# Fitting a minibinder to an acidic face of a flavodoxin-like protein

A phenylalanine sits at the start of a helix, surrounded by aspartates and glutamates, beside an acidic loop that carries a tyrosine. This is the binding site on our target, a flavodoxin-like domain-containing protein from Planococcaceae. All structures and binding effects here are computed, not measured, and may be mistaken.

Target sequence: MIQVLILYTSSTGNTEEIAELLKKELDQNVFNITLEALEMGNIDSHHLLEYDGILFGTYTYDDGDLPFETDIFCDVLRTVNMTGKVVGVFGSGDTAYNQFCSAVDLMKVEFKQQHAETIQHTVKIDLYPDEEEDFQSIKKLATEFQQTALNAFTTKKVE

Starting minibinder, 77 residues: MSEIEKIIEYAKSKGFDAELRRGRNSGKPKGYVYSKDANMIVTEEKIDEIKATNITEQQLKDAIEIAKQLQELIKKQ

Co-folded model of the target and the binder:
């Protein structure tokens, strides 16, 4: 089975709700899914590298900056080589502020800089998922992630 | 010494880890104050908001101390 970590940081539960919906959209006959909240010090480089794919969720802090837990996680991420890993990024924000969901974009760049195969579609939701567009965006990320992971991890290597 | 730096020094004296970082998008100074189970970010804007509500620097330091006492109480459970 393909090993997937859904790793998220959440302040008010909004990002956690997206993570749970993503878990429901993944085919659990194919993917072994671990859902974890990102906390101070609970993720190290060895833990991160145990998975074939990662769905990473973060909210956006003031000024479009990374929240605390996400910023500390980047210290760990920068020590690993993510070659051969598939990564999708999601999060919540508030459209009333400039820099809507900029932490999602920052983290996609961070994973790409560590050589992950990053999924082009990102989920950026205003507050919590409550519109049809939100659910379709979540389904789109799940679909693109699964397809990319299936191609990467079940396709026979060059003979 | 900036007010964020003063709060960082105070937090260290009370047993928290603390450091100054810069926001990855904004470049603004951010005081990270944390322990195993708790964290907060101190910003210039947060300090200004606290001052506008008549909360002094001492009251903020007291809140950090209260958070530490609660953390220690929780650990004893």
């Amino acid at each position: 089975m393909i090993q997937v970590l859904i790793l998220y940081t959440s302040s008010t539960g909004n990002t956690e709700e997206i993570a749970e919906l993503l878990k429901k959209e993944l085919d659990q006959n194919v993917f072994n899914i671990t859902l974890e909240a990102l906390e101070m010090g609970n993720i190290d480089s060895h833990h991160l590298l145990e998975y074939d794919g990662i769905l990473f969720g973060t909210y956006t802090y003031d000024d479009g900056d990374l929240p605390f837990e996400t910023d500390i996680f980047c210290d760990v991420l920068r020590t690993v080589n993510m070659t051969g890993k598939v990564v999708g990024v999601f999060g919540s924000g508030d459209t009333a502020y400039n820099q809507f969901c900029s932490a999602v974009d920052l983290m996609k760049v961070e994973f790409k800089q560590q050589h992950a195969e990053t999924i082009q579609h990102t989920v950026k939701i205003d507050l919590y998922p409550d519109e049809e567009e939100d659910f379709q965006s979540i389904k789109k990320l799940a679909t693109e992630f699964q397809q990319t992971a299936l191609n990467a991890f079940t396709t026979k290597k060059v003979e | 010494m900036s007010e964020i730096e003063k709060i960082i020094e105070y937090a260290k004296s009370k047993g928290f880890d603390a450091e100054l970082r810069r926001g990855r998008n904004s470049g603004k100074p951010k005081g990270y104050v944390y322990s195993k189970d708790a964290n907060m970010i101190v910003t210039e804007e947060k300090i200004d908001e606290i001052k506008a509500t008549n909360i002094t620097e001492q009251q903020l330091k007291d809140a950090i101390e209260i958070a530490k006492q609660l953390q220690e109480l929780i650990k004893k459970q």

The binder lays a sheet across the site, with its Tyr32, Tyr34, Asn39 and Ile41 around that phenylalanine, target Phe68. Binder Arg21 pairs with target Asp71 and Asp75, while binder residues 24 to 26 hydrogen-bond to the target loop at Asp63 and Asp65. Each step mutates the best binder so far, which I call the parent.

## Step 1: Ser35 to Asn

When Ser35 to Asn is introduced, predicted binding improves. This position on the second strand only grazes target Met40 with either side chain, so the contacts do not explain the gain. Asn35 is carried forward.

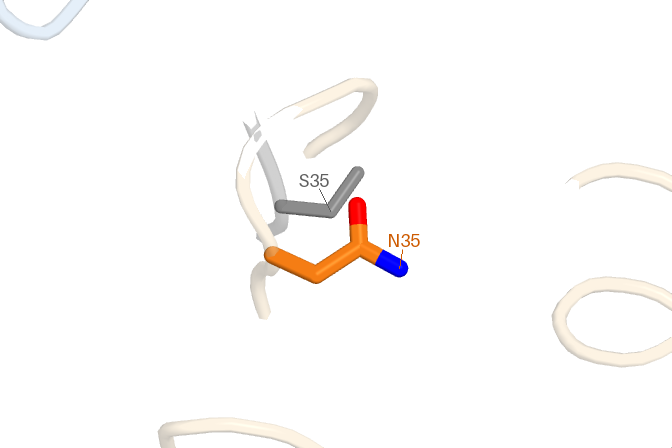
Ser35 to Asn, with no target residue near enough to draw; close-ups show old side chains in gray, new ones in orange and target residues in blue. Throughout, dashed lines are the polar contacts of just the one model drawn; the text counts only contacts that most of the models share.

## Step 2: Arg24 to Leu, Tyr34 to Gly

With Arg24 to Leu and Tyr34 to Gly, the interaction is predicted to be more favourable. Leu24 gives up salt bridges to target Asp71 and Glu110 but keeps the backbone hydrogen bond to Asp65 and the packing against Leu66 and Leu106. It plausibly suits those leucines, and it removes a positive charge near target Arg78. Gly34 lets go of target Met40 and Phe68, and the binder shifts. Neither mutation can be credited alone, and both are kept.

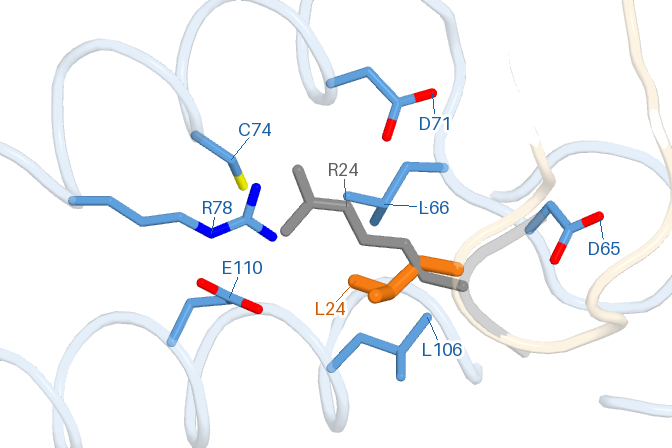
Arg24 to Leu, with target Asp65, Leu66, Asp71, Arg78, Leu106 and Glu110.

## Step 3: Lys30 to Arg, Gly31 to Asn

When Lys30 to Arg and Gly31 to Asn are applied, binding is expected to stay about the same. Lys30, on the second strand, reaches target Leu66, Phe68 and Asp71. Arg30 turns instead to Tyr61 and pairs with Asp63 and Asp65, perhaps an even trade of acidic partners. Asn31 makes no lasting contact, and the parent stays.

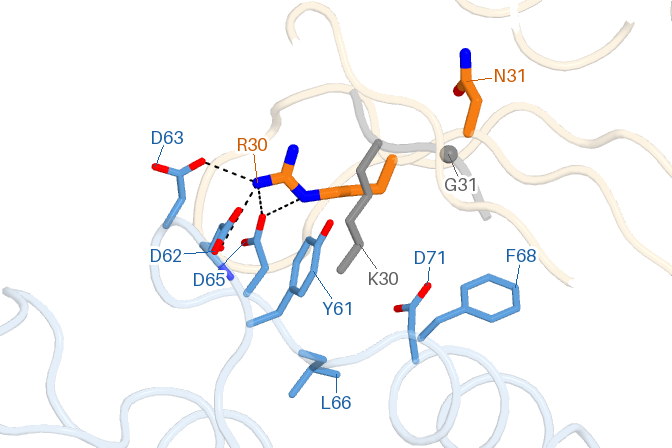
Lys30 to Arg and Gly31 to Asn, with target Tyr61, Asp63, Asp65, Phe68 and Asp71.

## Step 4: Gly34 to Tyr, Asn39 to Ala, Gln69 to Met

As a result of Gly34 to Tyr, Asn39 to Ala and Gln69 to Met, predicted affinity rises sharply. The restored Tyr34 rests against target Phe68, as does Ala39, which gives up a hydrogen bond to target Glu69. Binder Met69, in the second helix, makes no steady contact. Binder Arg21 and Tyr32 also regain polar bonds to target Asp71. Better nonpolar cover for Phe68 is a likely contributor, though no mutation is isolated. All three are kept.

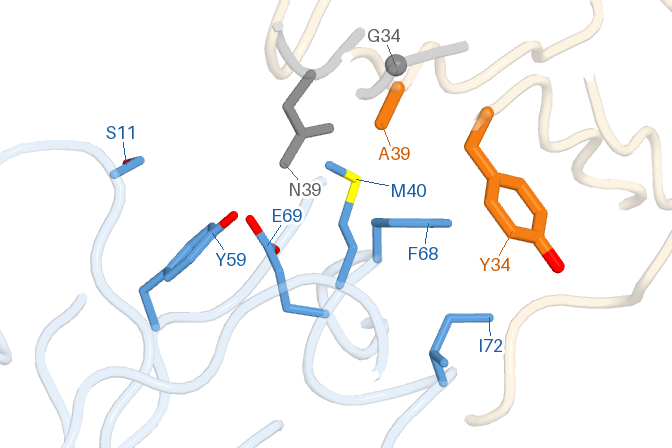
Asn39 to Ala and Gly34 to Tyr, with target Met40, Phe68, Glu69 and Ile72.

## Step 5: Arg21 to Lys, Asn25 to Leu, Ala39 to Leu

Introducing Arg21 to Lys, Asn25 to Leu and Ala39 to Leu weakens modelled binding. Lys21 keeps both salt bridges, though near target Arg78, and Leu39 still meets target Phe68. Leu25 cannot make the asparagine's hydrogen bond to the backbone of target Asp63, and binder Ile41 leaves Phe68. Any of these changes could carry the cost, and the set is dropped.

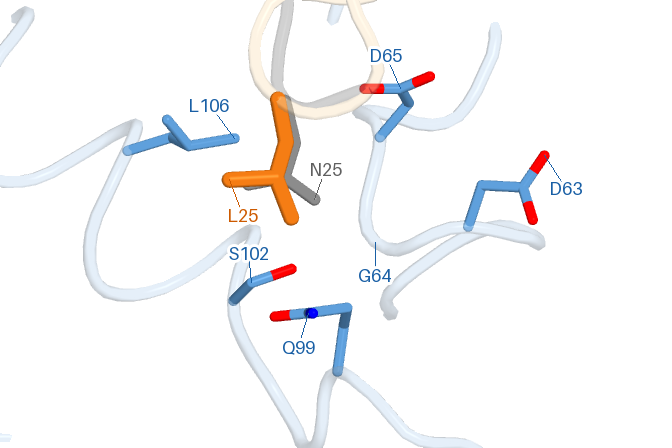
Asn25 to Leu, with target Asp63, Gly64, Asp65 and Gln99.

## Step 6: Arg21 to His, Leu24 to Val, Lys30 to Trp

With Arg21 to His, Leu24 to Val and Lys30 to Trp, the interaction is predicted to be strongly disfavoured. Val24 preserves the leucine's contacts, but His21 loses the salt bridges to target Asp71 and Asp75. Trp30 leaves target Asp65 for Phe68, Asp71 and Ile72, the binder shifts, and its Tyr32 comes off Phe68. Lost charge and added bulk may both matter. The parent is retained.

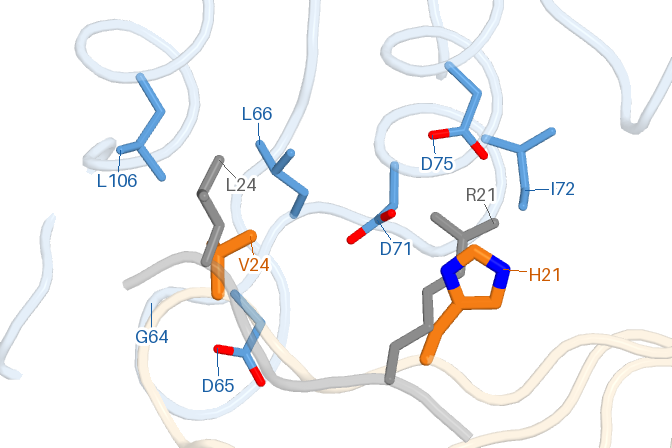
Leu24 to Val and Arg21 to His, with target Leu66, Asp71, Ile72, Asp75 and Leu106.

## Step 7: Ile8 to Lys

When Ile8 to Lys is applied, predicted binding is essentially unchanged. The position lies in the first helix, and neither side chain engages the target. The mutation is not kept.

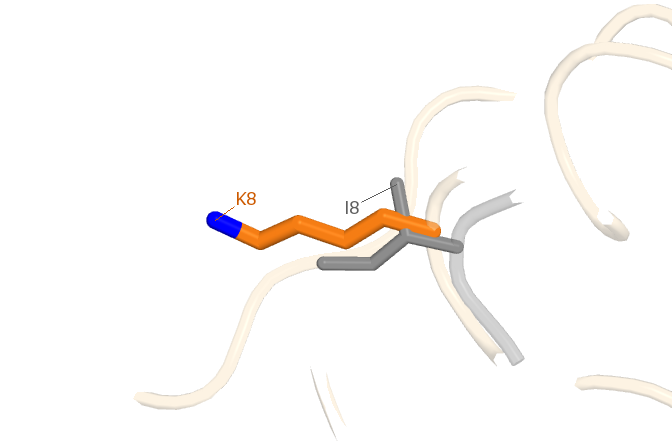
Ile8 to Lys, with no target residue close enough to show.

## Step 8: Lys30 to Phe, Ile41 to Thr, Val42 to Ile

After Lys30 to Phe, Ile41 to Thr and Val42 to Ile, computed affinity holds. Phe30 gives up target Tyr61 and Asp65 and merely brushes Asp71. On the third strand, Thr41 keeps target Tyr61 but loses Phe68, while position 42 stays out of contact. Either the lost contacts matter little or opposing effects cancel. The parent stays.

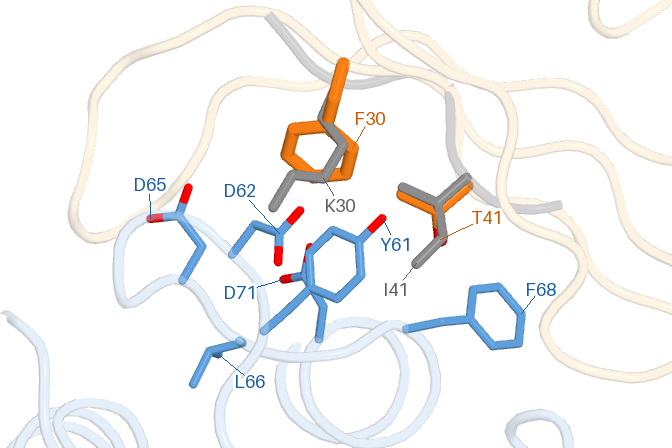
Lys30 to Phe and Ile41 to Thr, with target Tyr61, Asp65, Phe68 and Asp71.

## Step 9: Arg21 to Leu, Lys30 to His

When Arg21 to Leu and Lys30 to His enter the parent, predicted binding is greatly weakened. Leu21 lies against target Asp71 and Asp75 without balancing their charge, and His30 offers target Asp65 a hydrogen bond in place of a salt bridge. Binder Asp48 also loses a hydrogen bond to target Tyr61. Since step 8 tolerates losing Lys30, I suspect position 21 more, without proof. Both mutations are discarded.

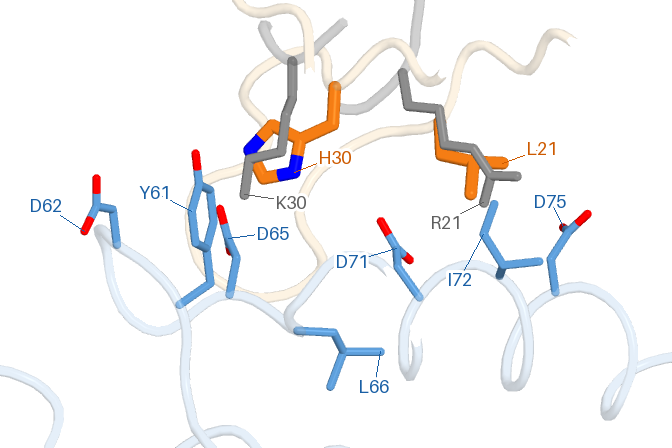
Lys30 to His and Arg21 to Leu, with target Tyr61, Asp65, Asp71 and Asp75.

## Step 10: Ile41 to Trp

In the Ile41 to Trp variant, the modelled interaction is much less favourable. Isoleucine touches target Tyr61 and Phe68, whereas tryptophan goes to Met40 and hydrogen-bonds to its backbone. The binder shifts, parting its Leu24 from target Leu106 and its Ala39 from Phe68. The indole is probably too large for the original fit, and it is not kept.

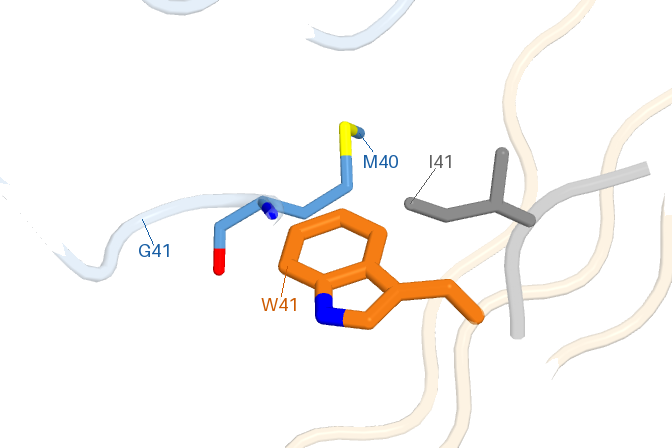
Ile41 to Trp, with the old binder overlaid on the new pose beside target Met40 and Gly41.

## Step 11: Asp37 to Asn, Ile41 to Thr

When Asp37 to Asn and Ile41 to Thr are applied, binding is expected to strengthen. Loop position 37 loses its faint contact with target Met40, and Thr41 again keeps Tyr61 while releasing Phe68. Binder Lys30 moves from target Asp65 to Asp71 and the Leu66 backbone. Removing a negative charge near an acidic target may help, but the two effects are not separated. This becomes the parent.

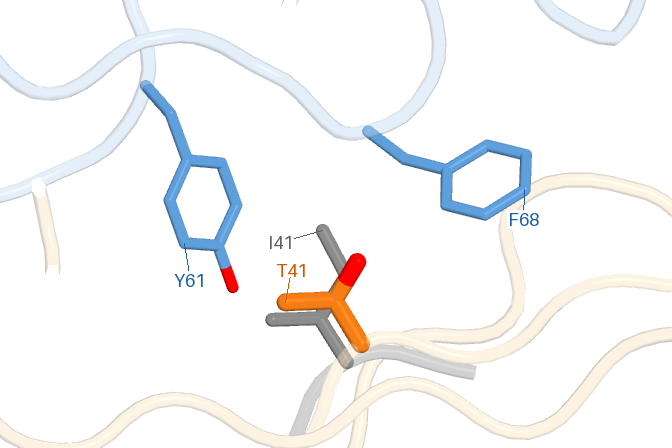
Ile41 to Thr, with target Tyr61 and Phe68.

## Step 12: Lys30 to Val, Asp48 to Phe

As a result of Lys30 to Val and Asp48 to Phe, predicted affinity decreases. The short valine reaches none of the lysine's target partners, Tyr61, Leu66 and Asp71. On the fourth strand, Phe48 loses the aspartate's hydrogen bond to Tyr61 and hardly meets that residue. Either loss could be responsible, and neither mutation is kept.

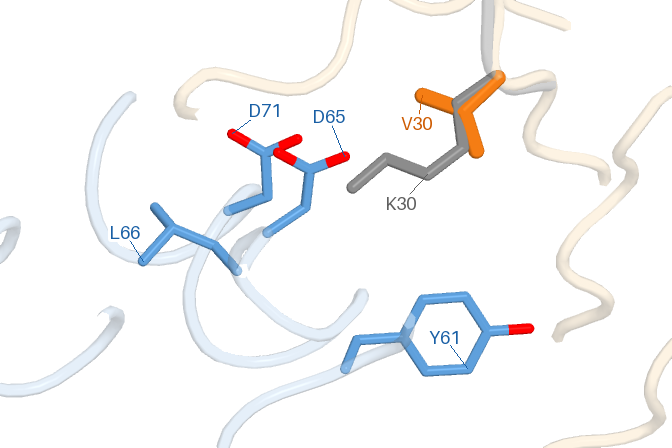
Lys30 to Val, with target Tyr61, Asp65, Leu66 and Asp71.

## Step 13: Ser26 to Asn, Lys46 to Asn

Introducing Ser26 to Asn and Lys46 to Asn weakens computed binding severely. Asn26 keeps the backbone hydrogen bond to target Asp65 but swaps the serine's side-chain bond for one to the Asp63 backbone, which binder Asn25 now loses. Asn46 forfeits the salt bridge to target Asp62. Both mutations may loosen the hold on the acidic loop, and the parent stands.

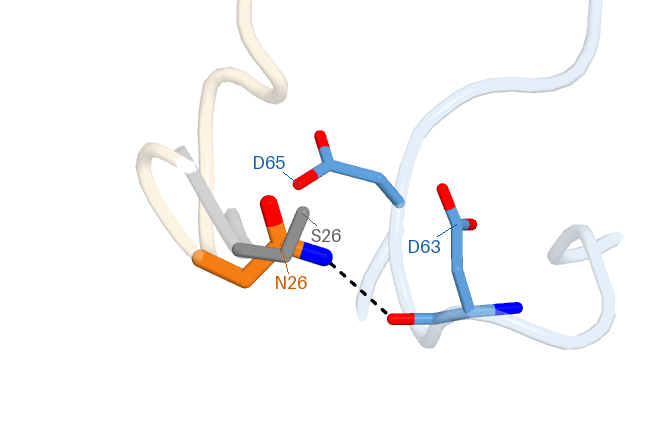
Ser26 to Asn, with target Asp63 and Asp65.

## Step 14: Arg21 to Gly, Tyr32 to Met, Asp48 to Leu

With Arg21 to Gly, Tyr32 to Met and Asp48 to Leu, the interaction is predicted to be heavily disfavoured. Gly21 offers nothing to target Asp71 and Asp75. Met32 still covers target Phe68 but lacks the hydroxyl that bonds to Asp71, and Leu48 bonds to target Tyr61 only through backbone. Stripping these polar groups probably explains the fall. The set is dropped.

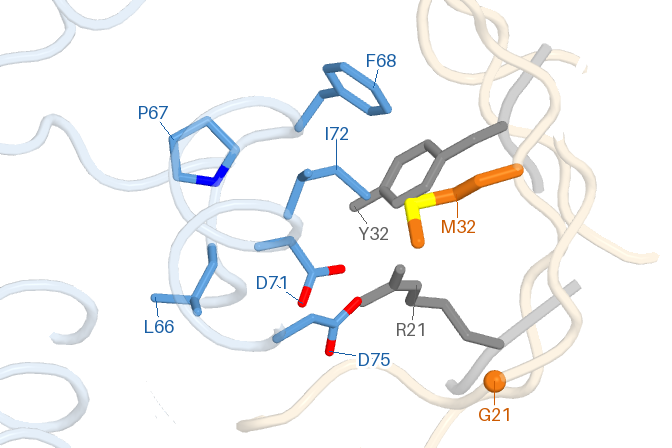
Tyr32 to Met and Arg21 to Gly, with target Phe68, Asp71, Ile72 and Asp75.

## Step 15: Tyr34 to Phe, Ala39 to Gly

When Tyr34 to Phe and Ala39 to Gly are applied, binding is expected to weaken. Phe34 still lies against target Phe68, but Gly39 no longer reaches it, and binder Lys30 loses its salt bridge to target Asp71. Glycine removes a packing methyl and generally suits strands poorly, though the missing hydroxyl at 34 may also count. The parent is unchanged.

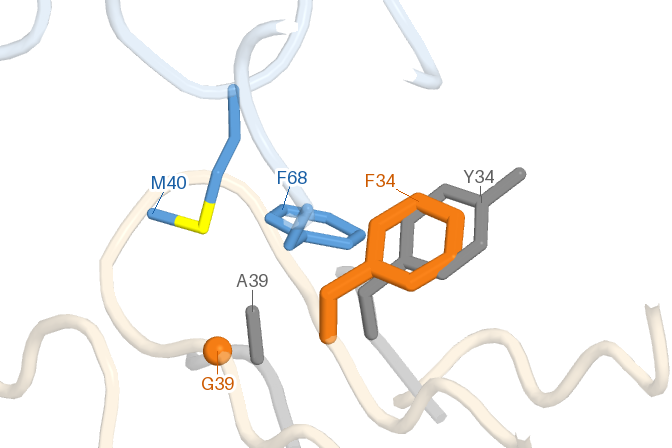
Tyr34 to Phe and Ala39 to Gly, with target Met40 and Phe68.

## Step 16: Tyr32 to Arg, Lys51 to Ala

Following Tyr32 to Arg and Lys51 to Ala, predicted affinity falls steeply. Arg32 looks reasonable, touching target Phe68 and pairing with Asp71, while Ala51 loses the salt bridge to target Glu39. An aromatic ring may fit Phe68 better, or the outlying lysine may be important; this step cannot tell which. Neither mutation is kept.

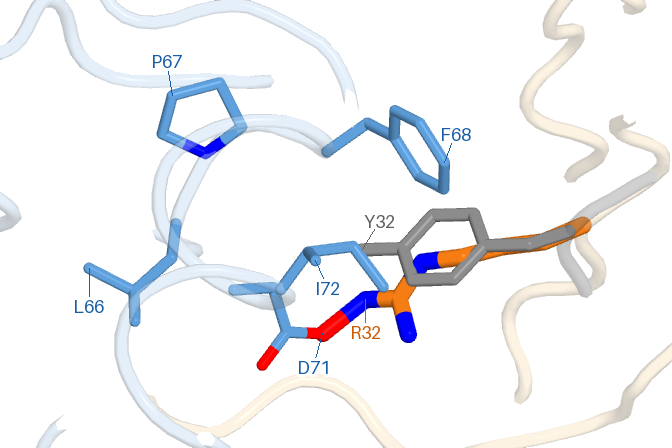
Tyr32 to Arg, with target Phe68, Asp71 and Ile72.

## Step 17: Asp48 to Arg, Lys51 to Tyr

When Asp48 to Arg and Lys51 to Tyr are introduced, modelled binding is weakened. Arg48 turns a like-charge approach to target Asp62 into a salt bridge but loses the hydrogen bond to Tyr61. Tyr51 trades the pairing with target Glu39 for contact with Phe68. The new contacts apparently do not repay the losses, and the parent stays.

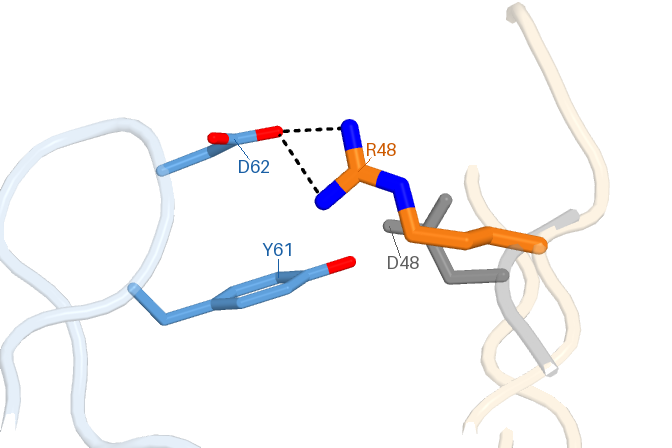
Asp48 to Arg, with target Tyr61 and Asp62.

## Step 18: Asp48 to Leu

With Asp48 to Leu alone, the predicted interaction is far less favourable. Leucine still touches target Tyr61, but the hydrogen bond is gone. Binder Lys30 and Thr41 also leave Tyr61, and binder Lys46 parts from target Asp62. I infer that the aspartate organizes this corner, which outweighs its closeness to Asp62. It stays in place.

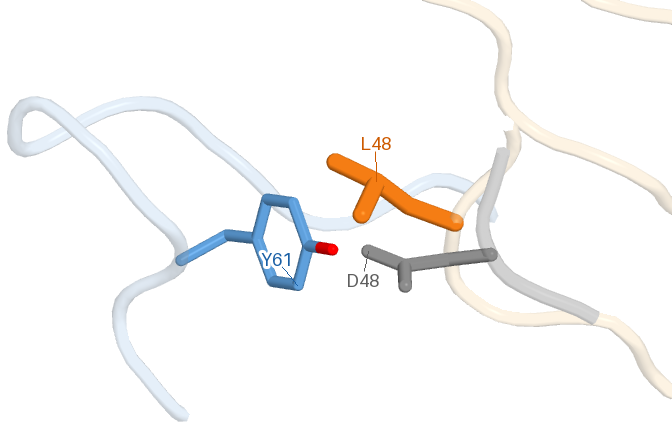
Asp48 to Leu, with target Tyr61.

## What this target wants from a binder

The best design comes from step 11. It carries Arg24 to Leu, Ser35 to Asn, Asp37 to Asn, Asn39 to Ala, Ile41 to Thr and Gln69 to Met. It is predicted to bind far better than the start, with a confidently modelled interface.

Final sequence: MSEIEKIIEYAKSKGFDAELRRGLNSGKPKGYVYNKNAAMTVTEEKIDEIKATNITEQQLKDAIEIAKMLQELIKKQ

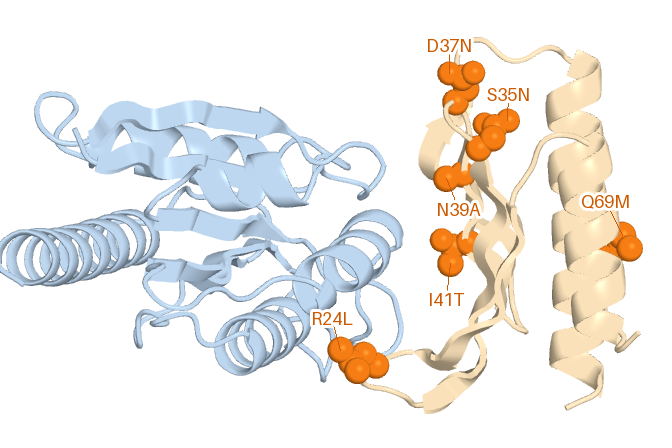
The final complex, with the target in pale blue, the binder in pale orange and side chains that differ from the start as orange spheres.

Around target Phe68, the predictions favour aromatic and small nonpolar side chains, here binder Tyr32, Tyr34 and Ala39. They also favour a design with Leu24 against target Leu66 and Leu106. Facing the acids, they favour positive charge: binder Arg21 for target Asp71 and Asp75, Lys46 for Asp62, and Lys51 for Glu39. Binder Asn25 and Ser26 supply hydrogen bonds to the acidic loop, while position 30 appears more tolerant. These preferences rest on combined mutations and are tentative.

The clearest evidence lies beside target Tyr61, where the predictions favour a hydrogen-bonding aspartate at binder position 48 and a compact threonine or isoleucine at 41. They argue against great bulk at 41, against removing the charge at 21, and against replacing a hydrogen-bonded side chain with a hydrophobic one merely because it sits near a like charge.